# Shaping a minibinder for a RimI-like acetylase

The target is a RimI-like ribosomal protein S18 acetylase from Actinomycetes, possibly a single domain of the enzyme. Its binding site is built largely from loops, flanked by helices and strands.

Target sequence: MTVEIRPAVPAEYDAVGELTVEAYSHDGFVRGEYAMTLRAAADRAAKAELWVAADASGLLGTVTYCPVGSVYREIGRDDEGEFRMLGVAGRARGLGIGTALTEHCISRTRELGQRRIVMSSAVYMTTAHRIYERLGFVRLPERDWSPIPGVDLYAFALDL

Starting binder, a helical protein of 64 residues: SLAEAVFAMYADLAENNPDLYHELFAKLREGYRASPEAYEEAIEEVLREYEADLEERRRRGEIR

In silico complex, binder last:
Amino acid sequence: MTVEIRPAVPAEYDAVGELTVEAYSHDGFVRGEYAMTLRAAADRAAKAELWVAADASGLLGTVTYCPVGSVYREIGRDDEGEFRMLGVAGRARGLGIGTALTEHCISRTRELGQRRIVMSSAVYMTTAHRIYERLGFVRLPERDWSPIPGVDLYAFALDL
Amino acid sequence: SLAEAVFAMYADLAENNPDLYHELFAKLREGYRASPEAYEEAIEEVLREYEADLEERRRRGEIR
């Protein structure tokens, strides 16, 4: 399988938004209000780095890399990389796409000369947590937070 | 509930006023990091700012 990881192009933004919503909905927890935030791929591409994994069949996954200065950064310090909104298409699960996108973000952080990459993930996203643990991410509890009362995000970090 | 109000605010602003979305999201994050009391104050503040945005849109005829 020849998988390419590259920036999304404008013609793909709607499809990336739908892929993101669908990927989060497979756990049965994405509801209408939050879906609009996940769908906003054009805003992420304009204000961050919107990456996709694709092959000849189309889009397989997406991730948003949040460089220093981006309004999309949540928990990252100026000397850390950060990524958000990792999603894998249902038909592409079990093919290592989530791992490949995370490794891309790690490489991106190294390219930028930074020694640590961080991210935050909702408590109920247990499949995603397994990917991060396998790649050596560890909990960073002092950066946990709640963007909505009662909705907790767990922070993770990987020293490079 | 308060959680539902913040959810609705984020969803509406992400679509209709993304710059304000990012501003208010940052205020909640800053409040949370400062203290539980600052978080509660930030929630009240962002919901007041959101209500002002809705009122302006109603005045302009963009919503009812």

Every complex described here is a computed model, so the binding outcomes are predictions rather than measurements.

At the outset, the binder's first helix runs past target Glu33, Met36 and Ile148. Its second reaches from target Asp43 and Lys47 across Glu74 to Trp145. These two helices and the third all meet the target loop spanning Trp145 to Pro149.

## 1. Y10L

My reading of the prediction is that Y10L weakens binding. Binder Tyr10 rests against target Pro147 and Ile148 and hydrogen bonds to the Pro147 backbone. Leucine cannot make that bond and only grazes Ile148, while binder Tyr39 takes over from Ile43 at target Pro149. Both the ring and its hydroxyl may matter, and the tyrosine stays.

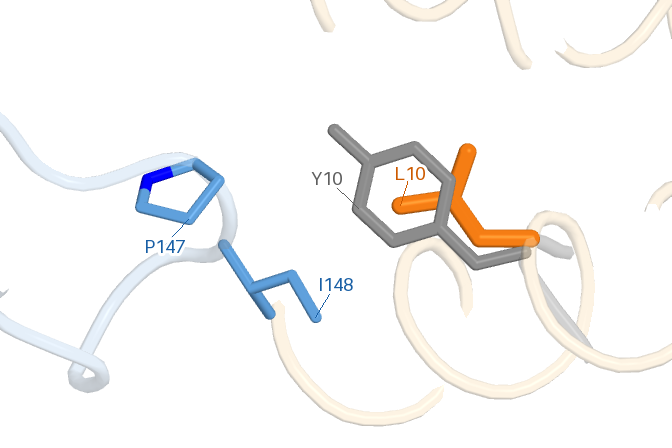
Y10L beside target Pro147 and Ile148, with the old side chain gray, the new one orange and target residues blue. Dashes in these pictures mark polar contacts in a single prediction; the text follows the consensus of the predictions, so the two can differ.

## 2. A3L

Predicted binding after A3L is far weaker. Binder Ala3, in the first helix, sits just within reach of target Ile148 and Pro149. With leucine there, the model cannot place the binder reliably. Crowding is a plausible cause, though there are no trustworthy new contacts to confirm it.

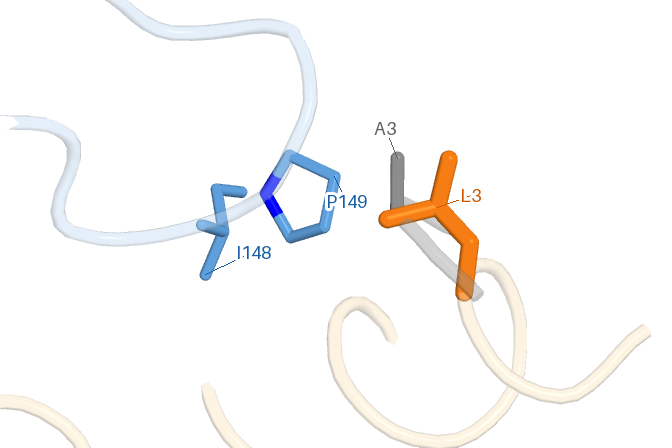
A3L near target Ile148 and Pro149.

## 3. A14Y

Between the best design so far and the A14Y mutant, the prediction favors the former. Binder Ala14 only brushes target Thr37, whereas tyrosine lies against Met36, Thr37 and Ala40 and hydrogen bonds to Tyr72. However, binder Asp19 loses its salt bridge to target Lys47, and binder His22 its hydrogen bond to target Asp43. The ring seems to gain its contacts at the expense of more valuable ones.

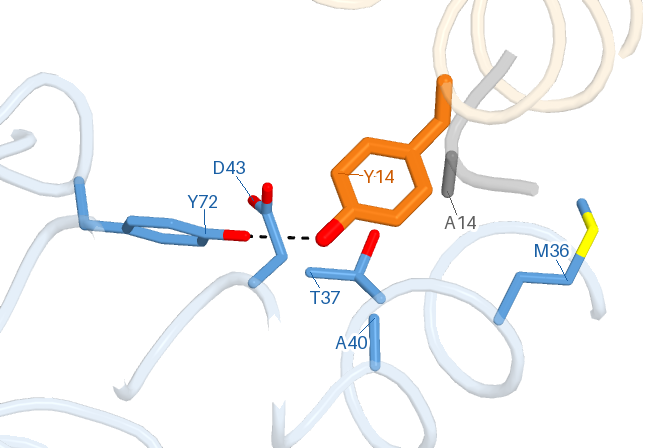
A14Y among target Met36, Thr37, Ala40, Asp43 and Tyr72.

## 4. Y32R

Y32R is predicted to give a much poorer binder. Tyr32, in the binder's second helix, leans on target Trp145 and Ser146, and the arginine mutant has no dependable docked position. I infer that a flexible, charged chain is a poor substitute for an aromatic ring against this loop.

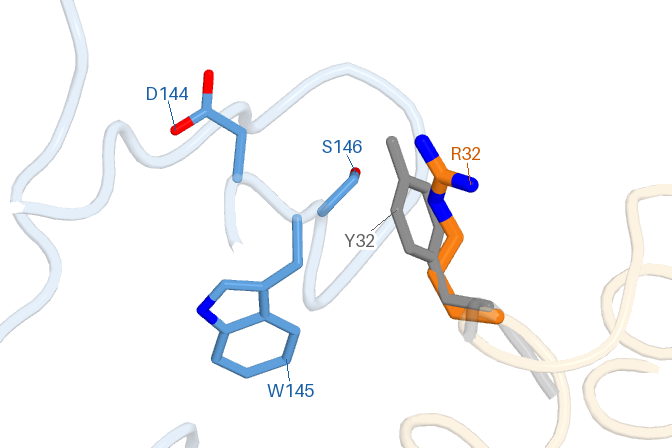
Y32R beside target Asp144, Trp145 and Ser146.

## 5. P18I

Here P18I raises predicted binding substantially. Binder Pro18, at the start of the second helix, makes only glancing contact with target Asp43 and Lys47. Isoleucine settles against Asp43, presumably covering the carbon portion of that residue. One closer contact hardly explains so large a gain, and freeing the backbone from proline may contribute. This mutant becomes the best design so far.

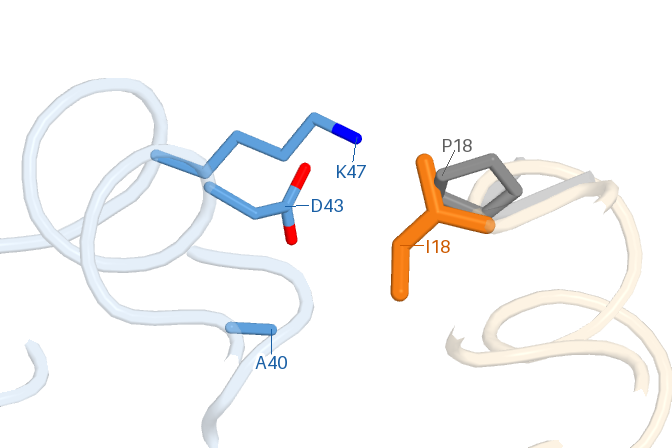
P18I near target Ala40, Asp43 and Lys47.

## 6. L2R

From the model, I expect L2R to leave binding essentially unchanged. Neither leucine nor arginine at this position near the binder's N terminus makes a lasting contact with the target, so the new charge has no evident partner. Leucine is retained.

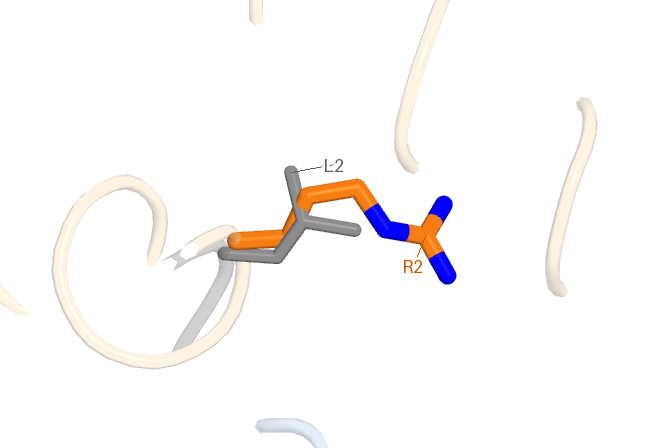
L2R, with no target residue close enough to draw.

## 7. I43F

Computed binding after I43F is much weaker. Binder Ile43, in the third helix, touches target Pro149, as does phenylalanine. Around it, binder Val6 loses Pro149, binder Phe7 picks up target Val151, and binder Asp19 comes near the like-charged target Asp43. The larger ring probably shifts the way the helices sit on the target.

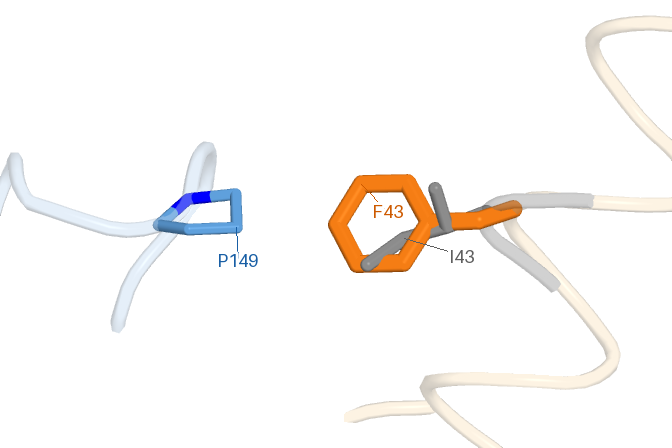
I43F beside target Pro149.

## 8. F25L

Neither the F25L mutant nor the best design so far has a clear predicted advantage. Binder Phe25, midway along the second helix, spans target Glu74, Trp145 and Pro147. Leucine keeps only Trp145, and binder Arg29 loses its hydrogen bond to the target Arg73 backbone. These contacts evidently can go at little cost, but with no gain, phenylalanine stays.

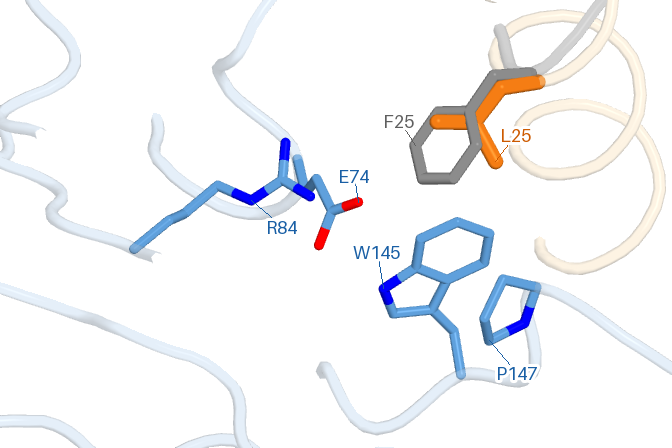
F25L among target Glu74, Arg84, Trp145 and Pro147.

## 9. A3V

A3V makes a poorer binder, by prediction. In the best design so far, binder Ala3 already nestles against target Pro149. Valine keeps that contact, and binder Phe7 gains target Val151, so the contacts alone do not explain the decline. Together with A3L, the result suggests there is little room beyond a methyl group.

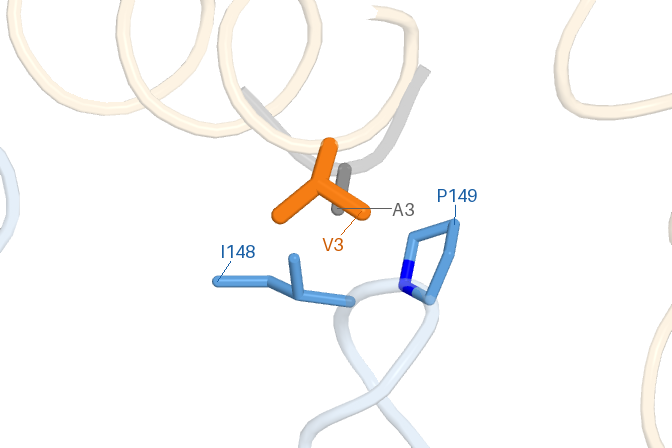
A3V near target Ile148 and Pro149.

## 10. R29A

Here R29A sharply lowers predicted binding. Binder Arg29 extends from the second helix along target Glu74 and Trp145 and hydrogen bonds to the Arg73 backbone. Alanine retains only Trp145, and a new contact between binder Phe7 and target Val151 does not compensate. Since F25L loses the same hydrogen bond harmlessly, arginine's length and its charge beside Glu74 may be what count.

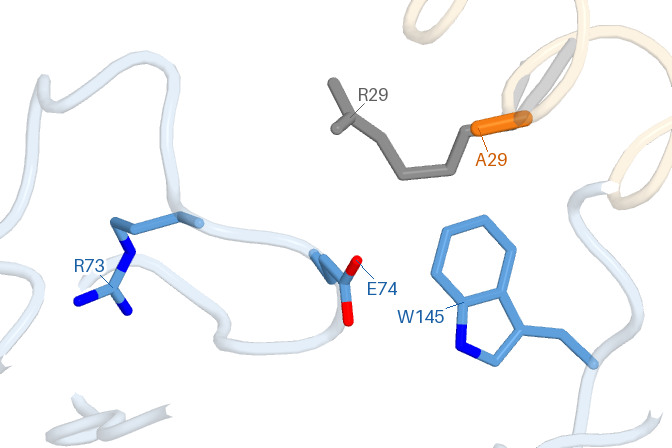
R29A near target Arg73, Glu74 and Trp145.

## 11. L28I

On the computed evidence, I expect L28I to strengthen binding. Binder Leu28, in the second helix, only skims target Trp145 and Pro147. Isoleucine sits squarely against Pro147, and binder Phe7 gains target Val151. Branching nearer the backbone seems to put the same nonpolar bulk where the proline ring can meet it. This replacement joins P18I in the best design so far.

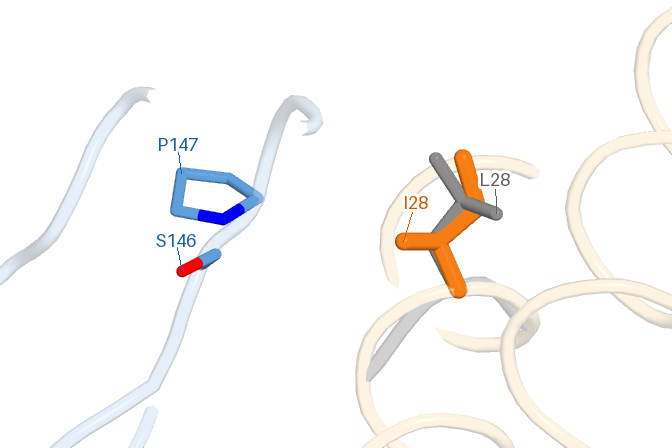
L28I beside target Ser146 and Pro147.

## 12. F25R

Modeled binding after F25R is stronger. Arginine gives up phenylalanine's contact with target Pro147, but keeps Trp145 and forms a salt bridge with Glu74. Binder Arg29 also makes a salt bridge to Glu74, and its hydrogen bond moves from the Arg73 backbone to that of Glu74. The charge pairing appears to outweigh both the nearby positive charge of target Arg84 and the loss of binder Phe7's contact with Val151. The replacement is carried forward.

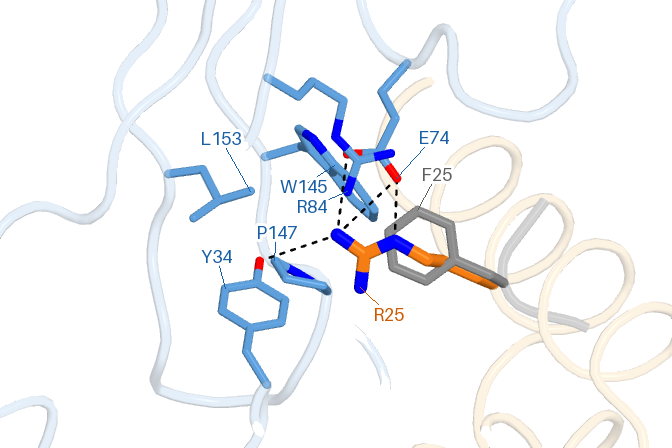
F25R among target Tyr34, Glu74, Arg84, Trp145, Pro147 and Leu153.

## 13. R25K

The R25K mutant and the best design so far are about level in predicted binding. Like arginine, lysine pairs with target Glu74, lies along Trp145 and approaches Arg84. Binder Ile28 loses target Pro147 and binder Arg29 loses its salt bridge, without apparent penalty. Either long, positive side chain seems to serve, and arginine stays.

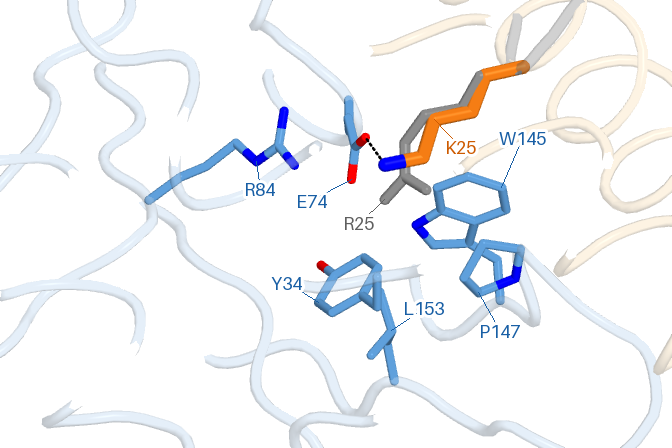
R25K among target Tyr34, Glu74, Arg84, Trp145, Pro147 and Leu153.

## 14. R33F

R33F is probably a neutral change, according to the model. Binder Arg33, late in the second helix, now hydrogen bonds to the target Arg143 backbone. Phenylalanine instead lies across Arg143, Asp144 and Trp145, while binder Arg25 gains target Pro147. The added packing brings no net benefit, so it is not adopted.

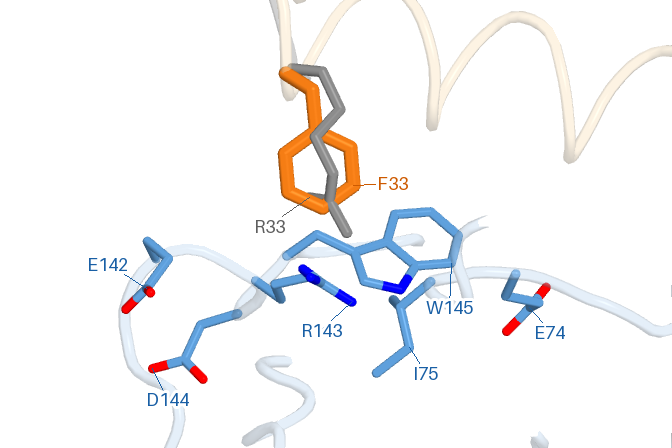
R33F near target Glu74, Ile75, Glu142, Arg143, Asp144 and Trp145.

## 15. E15S

Here E15S keeps predicted binding steady. Binder Glu15, toward the end of the first helix, rests on target Met36, which the shorter serine scarcely reaches. That contact appears to contribute little, and glutamate is left in place.

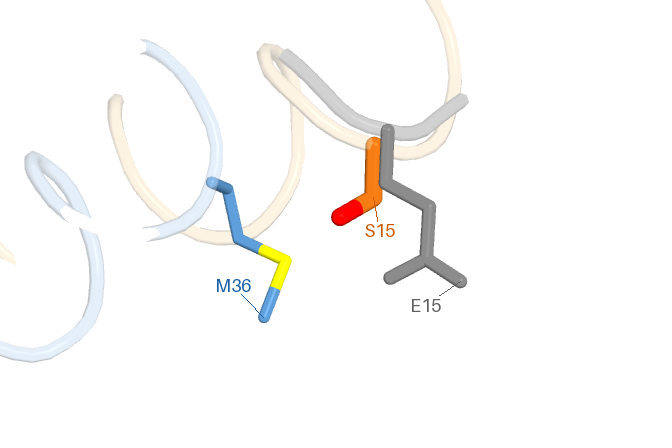
E15S beside target Met36.

## 16. R33N

I take the prediction to mean that R33N leaves binding much as it is. Asparagine loses binder Arg33's hydrogen bond to the target Arg143 backbone and only brushes Trp145. With charged, aromatic and small polar residues faring alike, this position looks permissive. Arginine remains.

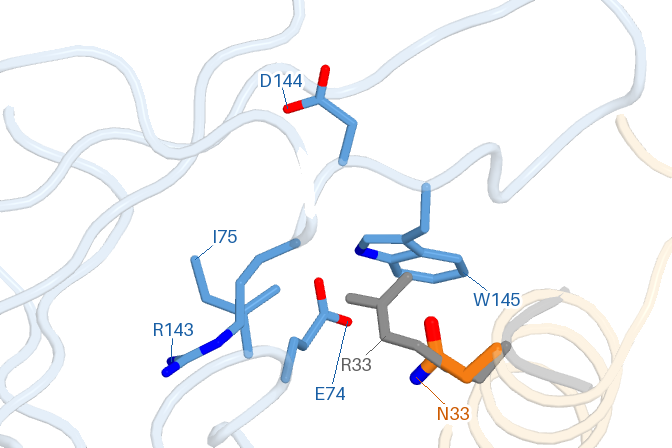
R33N near target Glu74, Ile75, Arg143, Asp144 and Trp145.

## The final design

The best design overall carries P18I, L28I and F25R. It is predicted to bind far better than the starting design, and its interface is modeled with confidence.

Final sequence: SLAEAVFAMYADLAENNIDLYHELRAKIREGYRASPEAYEEAIEEVLREYEADLEERRRRGEIR

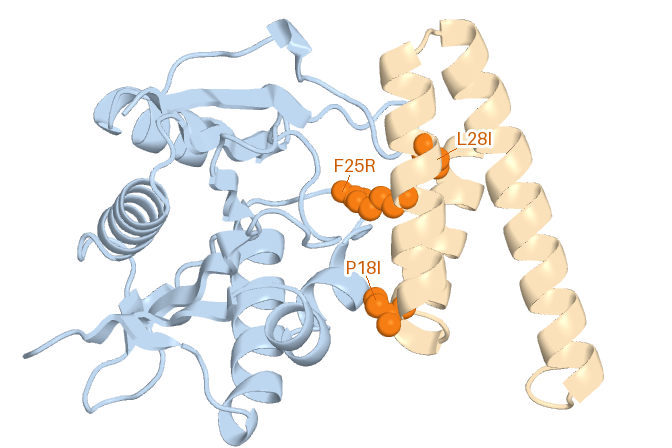
The final complex, with the target pale blue, the binder pale orange and side chains that differ from the start as orange spheres.

## What this target wants

The predictions favor a close fit around the target's Trp145 to Pro149 loop, with tyrosines at binder positions 10 and 32, isoleucines at 28 and 43, and alanine at 3. At target Glu74 they favor long, positive side chains: arginine at binder position 29, and arginine or lysine at 25. Near target Asp43 they favor isoleucine over proline at binder position 18, with room left for the polar contacts of binder Asp19 and His22.

The replacements to avoid are those that add bulk at binder positions 3, 14 or 43, remove either of those two tyrosine rings, or truncate Arg29. Binder positions 2, 15 and 33 tolerate the replacements tried. Extra contacts alone do not improve predicted binding, particularly when they displace interactions already in place.